# Substitutions in a minibinder against a MafI family immunity protein

Our target was a bacterial MafI family immunity protein.

Target sequence: MDHKTFRKLALGILEDLKPTYPEDRLIDAEIMITHGESKIALENICSNIHEFDISISRKLFDSIKELGSILNLNPSDWQDIEHLVKKD

Starting 90-residue minibinder: YAEVRALIEAGRFLDALELVMDHALAGETLEENHQLVVLLNMILVYAYKRLPRPEFKSLRRDVYELATELARGDKEKIVEAVERVRRRRS

The predicted pose of the binder on its target:
């Protein structure tokens, strides 16, 4: 995956987060991604979802897991938020 | 930037935070403010893995207020956010 395709996937995750994730924190994530720190951005997103108990869609969770695997995040980062995936 | 990152990797989160705040007060460019936002979020990622939950929650709140104002570039509000972080730590 080249950097342009990767960056589009990451920004798509941010788009899916918009309804429930704090807007100012999305701005932080965009800044991190544009400065080449996408791994830190995703780790921060996972930690905030966990701390804020943010409900997420299955699609969003699958995207986070996919990007996290590509970035070599510790699987616990997304495993800790799997219980927040909407069932319905 | 390199100095702050080294402190973070050494686990010296409060020292790293203080250095970032010194840079925020020095009146540097908006691009440097954005670099400071990146560093603040790095501090939080490492702190999340290392700090007890109550300390992390308190640190996260203060740091996110500063990151918000840095991204906006309003110097007066940046100064107020730094003062808030420093008062909490005292």
């Amino acid at each position: 995956m080249d950097h342009k395709t990767f960056r589009k996937l990451a920004l798509g995750i941010l788009e899916d987060l918009k309804p429930t994730y704090p807007e100012d924190r999305l701005i932080d994530a965009e800044i991190m991604i544009t400065h080449g720190e996408s791994k830190i951005a995703l780790e921060n997103i996972c930690s905030n979802i966990h701390e804020f108990d943010i409900s997420i869609s299955r699609k969003l969770f699958d995207s986070i897991k996919e990007l996290g695997s590509i970035l070599n995040l510790n699987p616990s980062d997304w495993q800790d938020i799997e219980h927040l995936v909407k069932k319905d | 930037y390199a100095e702050v990152r080294a402190l973070i990797e050494a686990g010296r989160f409060l020292d790293a935070l203080e250095l970032v705040m010194d840079h925020a007060l020095a009146g540097e460019t908006l691009e440097e403010n954005h670099q400071l936002v990146v560093l603040l979020n790095m501090i939080l990622v490492y702190a999340y893995k290392r700090l007890p939950r109550p300390e992390f929650k308190s640190l996260r709140r203060d740091v996110y207020e500063l990151a918000t104002e840095l991204a906006r570039g309003d110097k007066e509000k940046i100064v107020e956010a730094v003062e808030r972080v420093r008062r909490r730590r005292s």

All structures and binding effects were predicted by computation, and none was measured in the laboratory.

## F56->Y

We began in binder helix 4 with F56->Y, and predicted affinity was higher than for the starting design. Phenylalanine had packed against target E51, whereas tyrosine only grazed target S47. Binder Y64 also lost a backbone hydrogen bond to target R25. These contacts did not explain the gain, but the mutant became the incumbent, the design to beat.

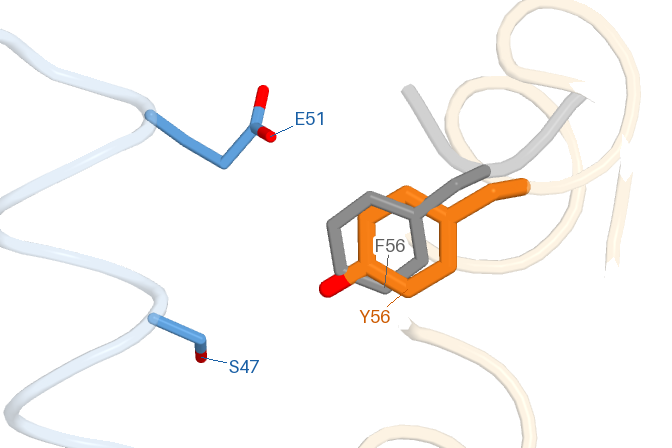
F56->Y beside target S47 and E51, with the old side chain in gray, the new one in orange and target residues in blue. In every panel, a dashed line is a polar contact in that particular model; the text goes by what most predictions agree on, which may be fewer bonds.

## A71->M

Farther along helix 4, A71->M left predicted affinity about the same. Alanine had brushed target I27 and I31, and the longer methionine rested against target D24 and I27. The added packing brought no clear benefit, so alanine stayed.

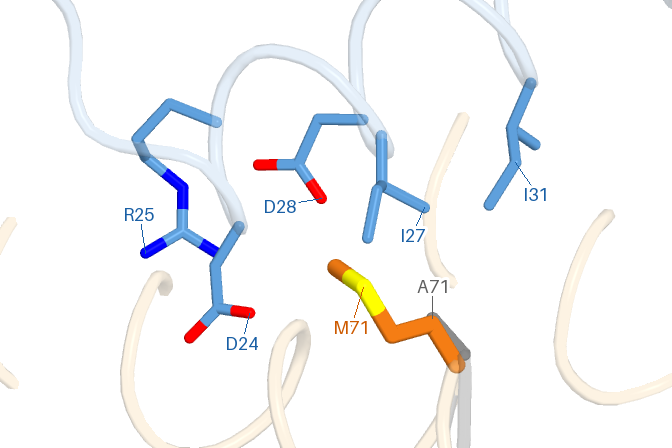
A71->M with target D24, R25, I27, D28 and I31.

## N41->R

In helix 3, N41->R was strongly disfavored by the calculation. Asparagine had sat against target D28, M32 and N44, hydrogen-bonding to the last. Arginine could not be placed reliably, so its contacts were uncertain. Perhaps there was too little room for such a long, charged side chain. The incumbent kept N41.

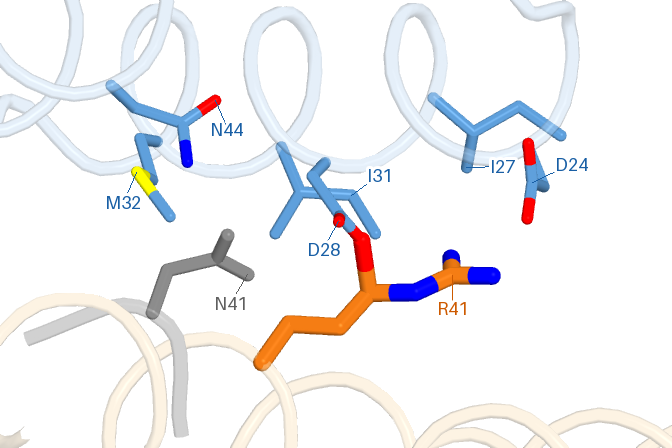
N41->R among target residues including D28, M32 and N44.

## A67->K

With A67->K in helix 4, predicted affinity was much lower, and the mutant was dropped. Alanine had lightly touched target R25 and D28. Lysine packed against D28 and formed a salt bridge with it, while binder Y64 gained a hydrogen bond to target R25.

But binder V37 lost its packing against target D28, and binder N41 lost both its packing and its hydrogen bond with target N44. The new charge pair may have cost more in disturbed neighbors than it returned.

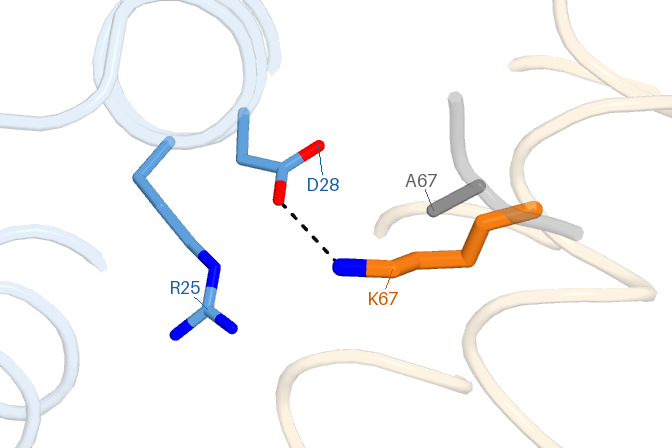
A67->K beside target R25 and D28.

## Y48->R

The calculation favored Y48->R, in helix 3. Tyrosine had packed against target S47 and E51 and hydrogen-bonded to target H50. Arginine kept the S47 packing and the H50 bond, adding a hydrogen bond to S47 and a salt bridge with E51.

Its positively charged tip, a good hydrogen-bond donor, probably suited this polar patch well enough to outweigh the contacts that binder N41 and V45 gave up at target N44. R48 joined Y56 in the incumbent.

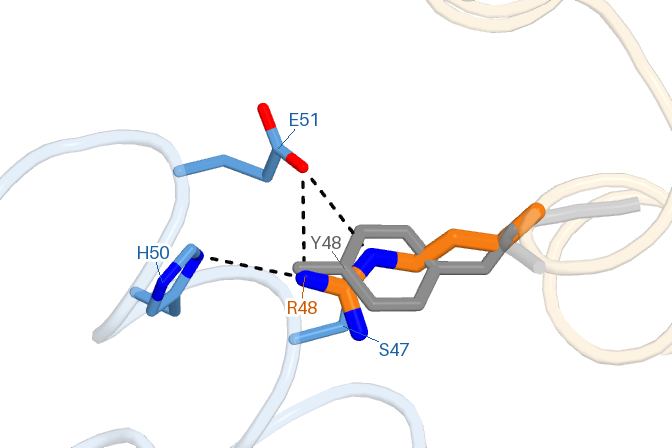
Y48->R with target S47, H50 and E51.

## R60->M

R60->M, in helix 4, made little difference to predicted affinity. Arginine had lain against target E51 and F52, with a salt bridge to E51; methionine retained only the E51 packing. Binder K57 picked up a salt bridge to that glutamate and binder V45 regained contact with target N44, possibly compensating. The incumbent stood.

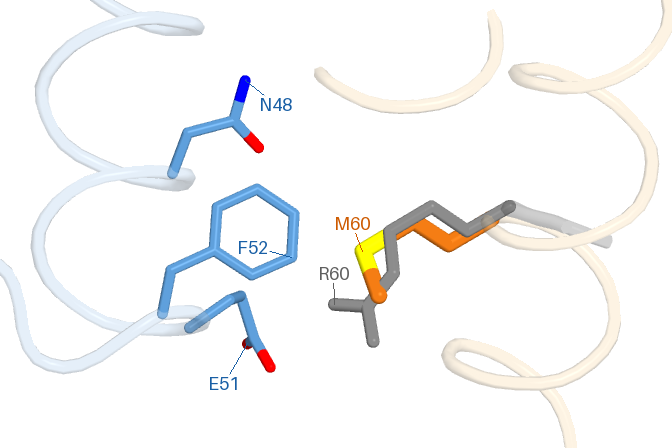
R60->M near target N48, E51 and F52.

## H34->A

The calculation was largely indifferent to H34->A in helix 3. Histidine had leaned on target I31, while alanine scarcely reached target I31 and H35. The ring apparently contributed little, though the incumbent retained it.

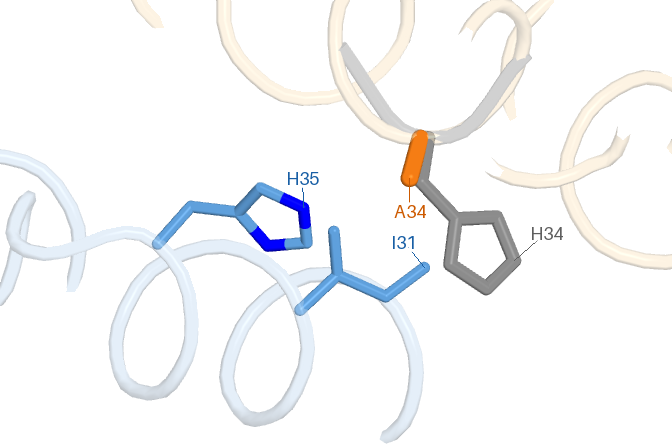
H34->A beside target I31 and H35.

## Y1->H

At the binder's N-terminus, Y1->H gave higher predicted affinity. Neither side chain made lasting contact with the target from this loop position, so the interface offered no explanation. H1 was carried forward with R48 and Y56.

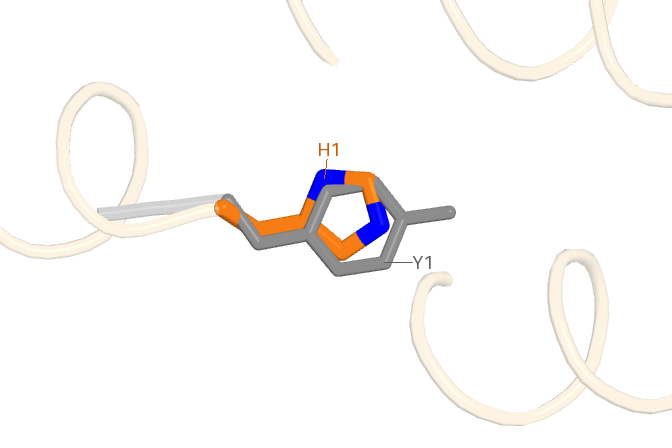
Y1->H, with no target residue near enough to be drawn.

## T68->S

Predicted affinity hardly moved with T68->S in helix 4. Like threonine, serine packed against target D24 and hydrogen-bonded to target R25, and it added a hydrogen bond to D24. That was not enough to displace the incumbent.

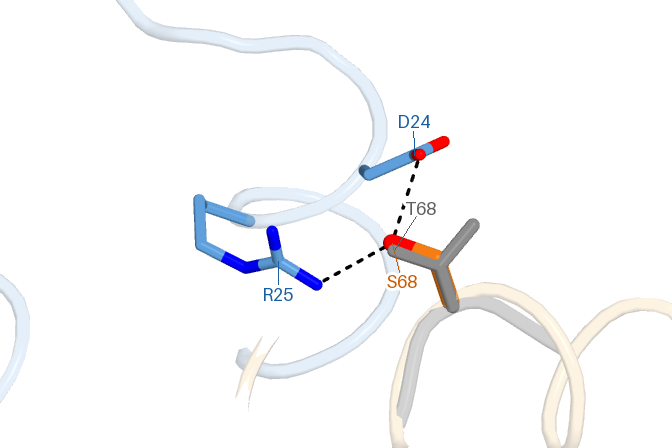
T68->S with target D24 and R25.

## A71->L

Back at binder position 71, A71->L was neither favored nor disfavored by the calculation. Leucine replaced alanine's faint contacts with packing against target D24 and I27, as methionine had.

Elsewhere, binder V38 gained packing with target I31, binder N41 a hydrogen bond to target D28, and binder K49 a salt bridge with target E43. Binder E31, V37 and T68 lost packing against target H35, I31 and D24, respectively. These shifts may have canceled out, and A71 remained.

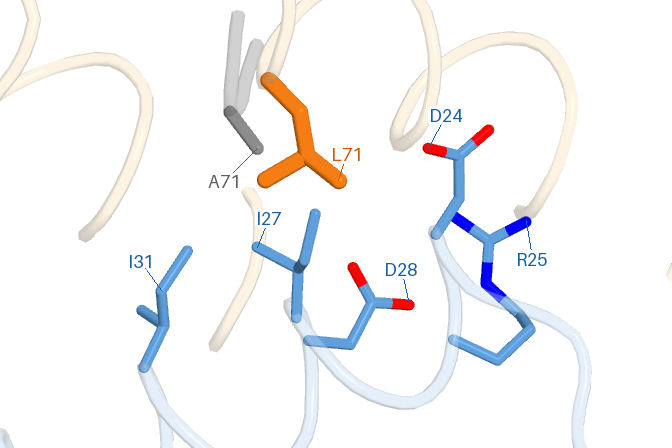
A71->L with target D24, R25, I27, D28 and I31.

## T68->K

T68->K roughly matched the incumbent in predicted affinity and was not kept. Lysine preserved the packing against target D24 but lost threonine's hydrogen bond to target R25, suggesting that this bond was dispensable.

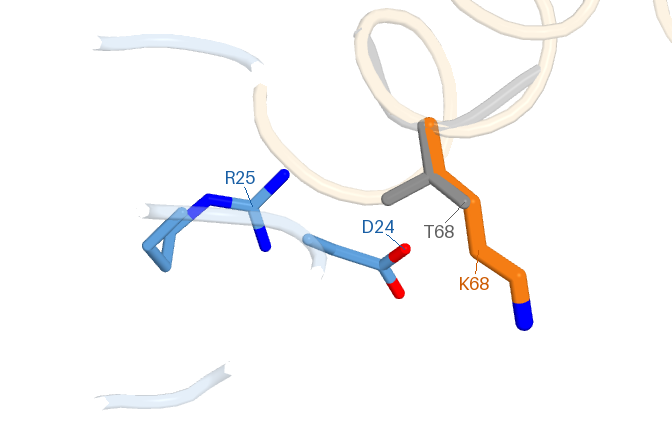
T68->K beside target D24 and R25.

## R48->L

In helix 3, R48->L sent predicted affinity far lower. Leucine found no stable contact with the target, giving up arginine's packing against target S47, its hydrogen bonds to S47 and H50, and its salt bridge with E51. Contacts elsewhere were both gained and lost.

Tyrosine and arginine had each reached this patch with a polar tip, and leucine was probably too short and too nonpolar to stand in. The incumbent kept R48.

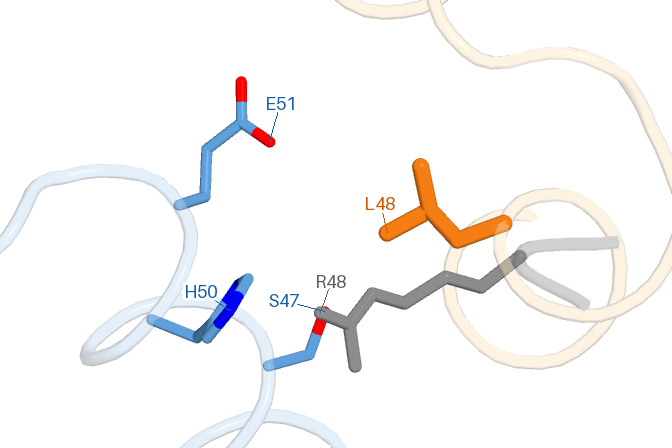
R48->L with target S47, H50 and E51.

## K49->R

In the adjoining binder loop, K49->R left predicted affinity essentially unchanged. Lysine had lacked a steady partner, whereas arginine formed salt bridges with target D77 and D80. Such pairs compete with water, which may explain their small return. The substitution was set aside.

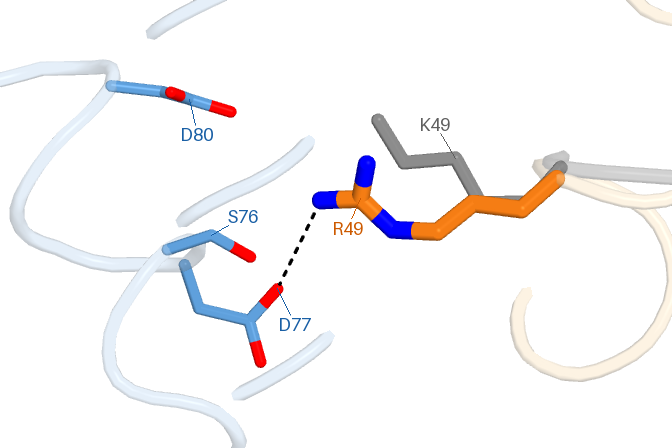
K49->R near target S76, D77 and D80.

## R60->L

The calculation showed no clear preference for or against R60->L. Leucine traded arginine's salt bridge with target E51 and contact with target F52 for packing against E51. Binder R48 also lost its E51 salt bridge, hinting that its value rested on more than that charge pair. R60 stayed.

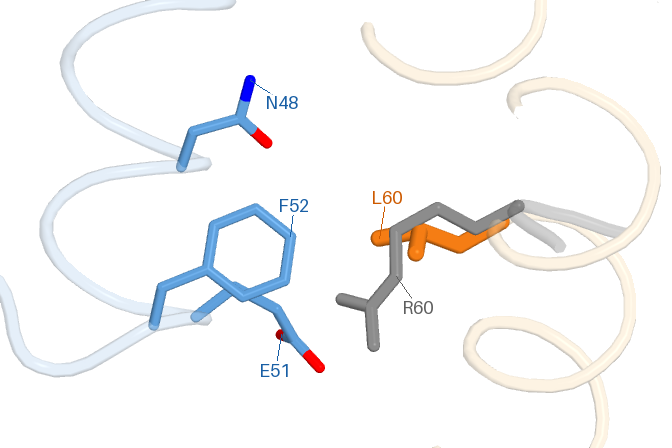
R60->L near target N48, E51 and F52.

## N41->L

With N41->L, predicted affinity was about level, and the incumbent held. Leucine kept asparagine's packing against target D28 and M32 but not N44. Among other shifts, binder V45 and Y64 picked up contacts with target N44. Given the arginine result, size or charge seemed to matter more here than the amide did.

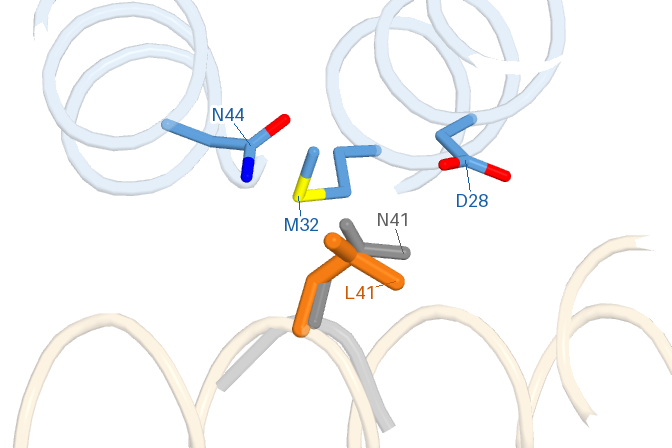
N41->L with target D28, M32 and N44.

## R60->I

R60->I had little effect on predicted affinity and was not adopted. Isoleucine rested against target E51, without arginine's salt bridge or its contact with target F52, while binder contacts around target N44 rearranged. Together with methionine and leucine, it suggested that this position did not need a charge.

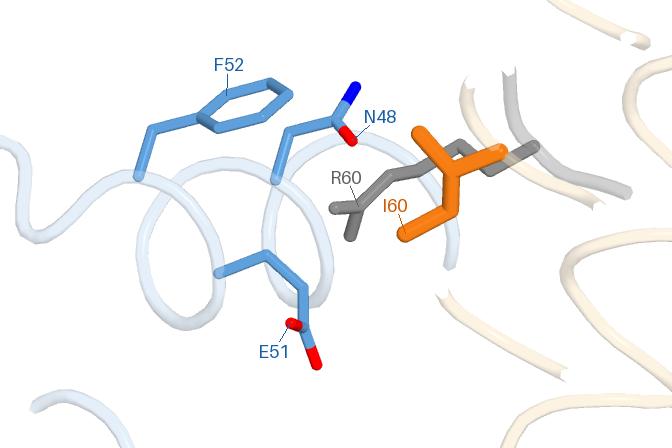
R60->I near target N48, E51 and F52.

## H34->F

In helix 3, H34->F came out about even with the incumbent in the calculation. Phenylalanine extended histidine's packing against target I31 to target H35, and binder K49 gained a salt bridge with target E43. Neither less packing nor more had mattered much here, and H34 remained.

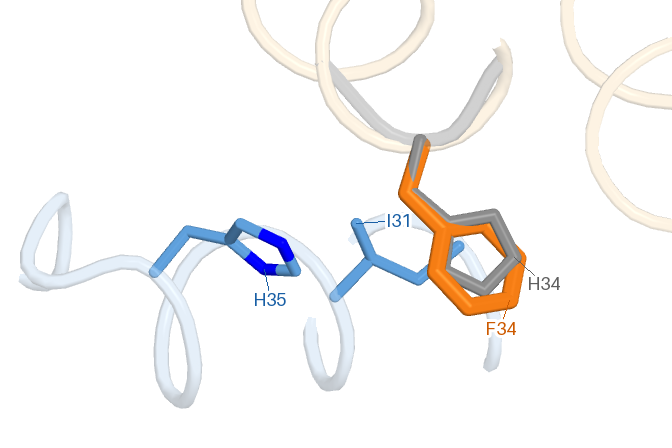
H34->F beside target I31 and H35.

## Y1->H + Y48->R + F56->Y

The best design overall carried Y1->H + Y48->R + F56->Y. Its predicted affinity was much higher than at the start, and its interface was modeled with confidence.

Final sequence: HAEVRALIEAGRFLDALELVMDHALAGETLEENHQLVVLLNMILVYARKRLPRPEYKSLRRDVYELATELARGDKEKIVEAVERVRRRRS

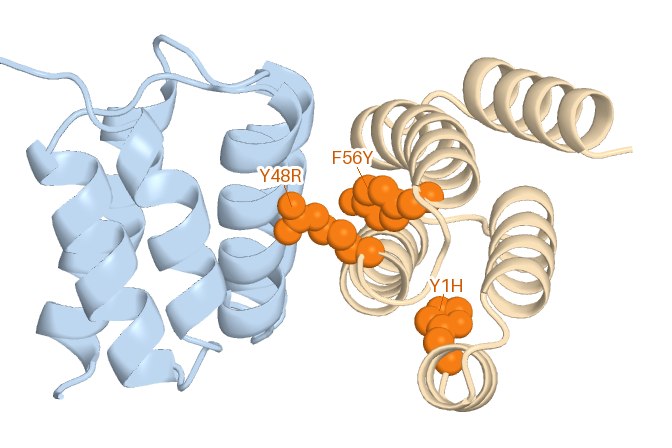
The final complex, with the target in pale blue, the binder in pale orange and the side chains changed by Y1->H + Y48->R + F56->Y as orange spheres.

So what did this target want from a binder? In the model, binder helix 3 laid H34, V37, V38, N41, M42 and V45 across the surface around target I31, M32 and I40. Binder Y64 and T68 hydrogen-bonded to target N48 and R25, and binder E31 to target H35. Binder arginines met the target's acids: R5 paired with E37, R72 with D24, and R48, R53 and R60 with E51. Many of these positions were never varied, so their preferences remained open.

The predictions most clearly favored a long, hydrogen-bonding side chain at binder position 48, with arginine ahead of tyrosine. They also favored tyrosine at 56 and histidine at 1, for reasons the contacts did not reveal. Position 41 accepted medium-sized asparagine or leucine, while 34, 49, 60, 68 and 71 tolerated the alternatives tried, without gaining from extra contacts. The predictions argued strongly against leucine at 48, arginine at 41, and lysine in place of the small alanine at 67, even though that lysine made a salt bridge.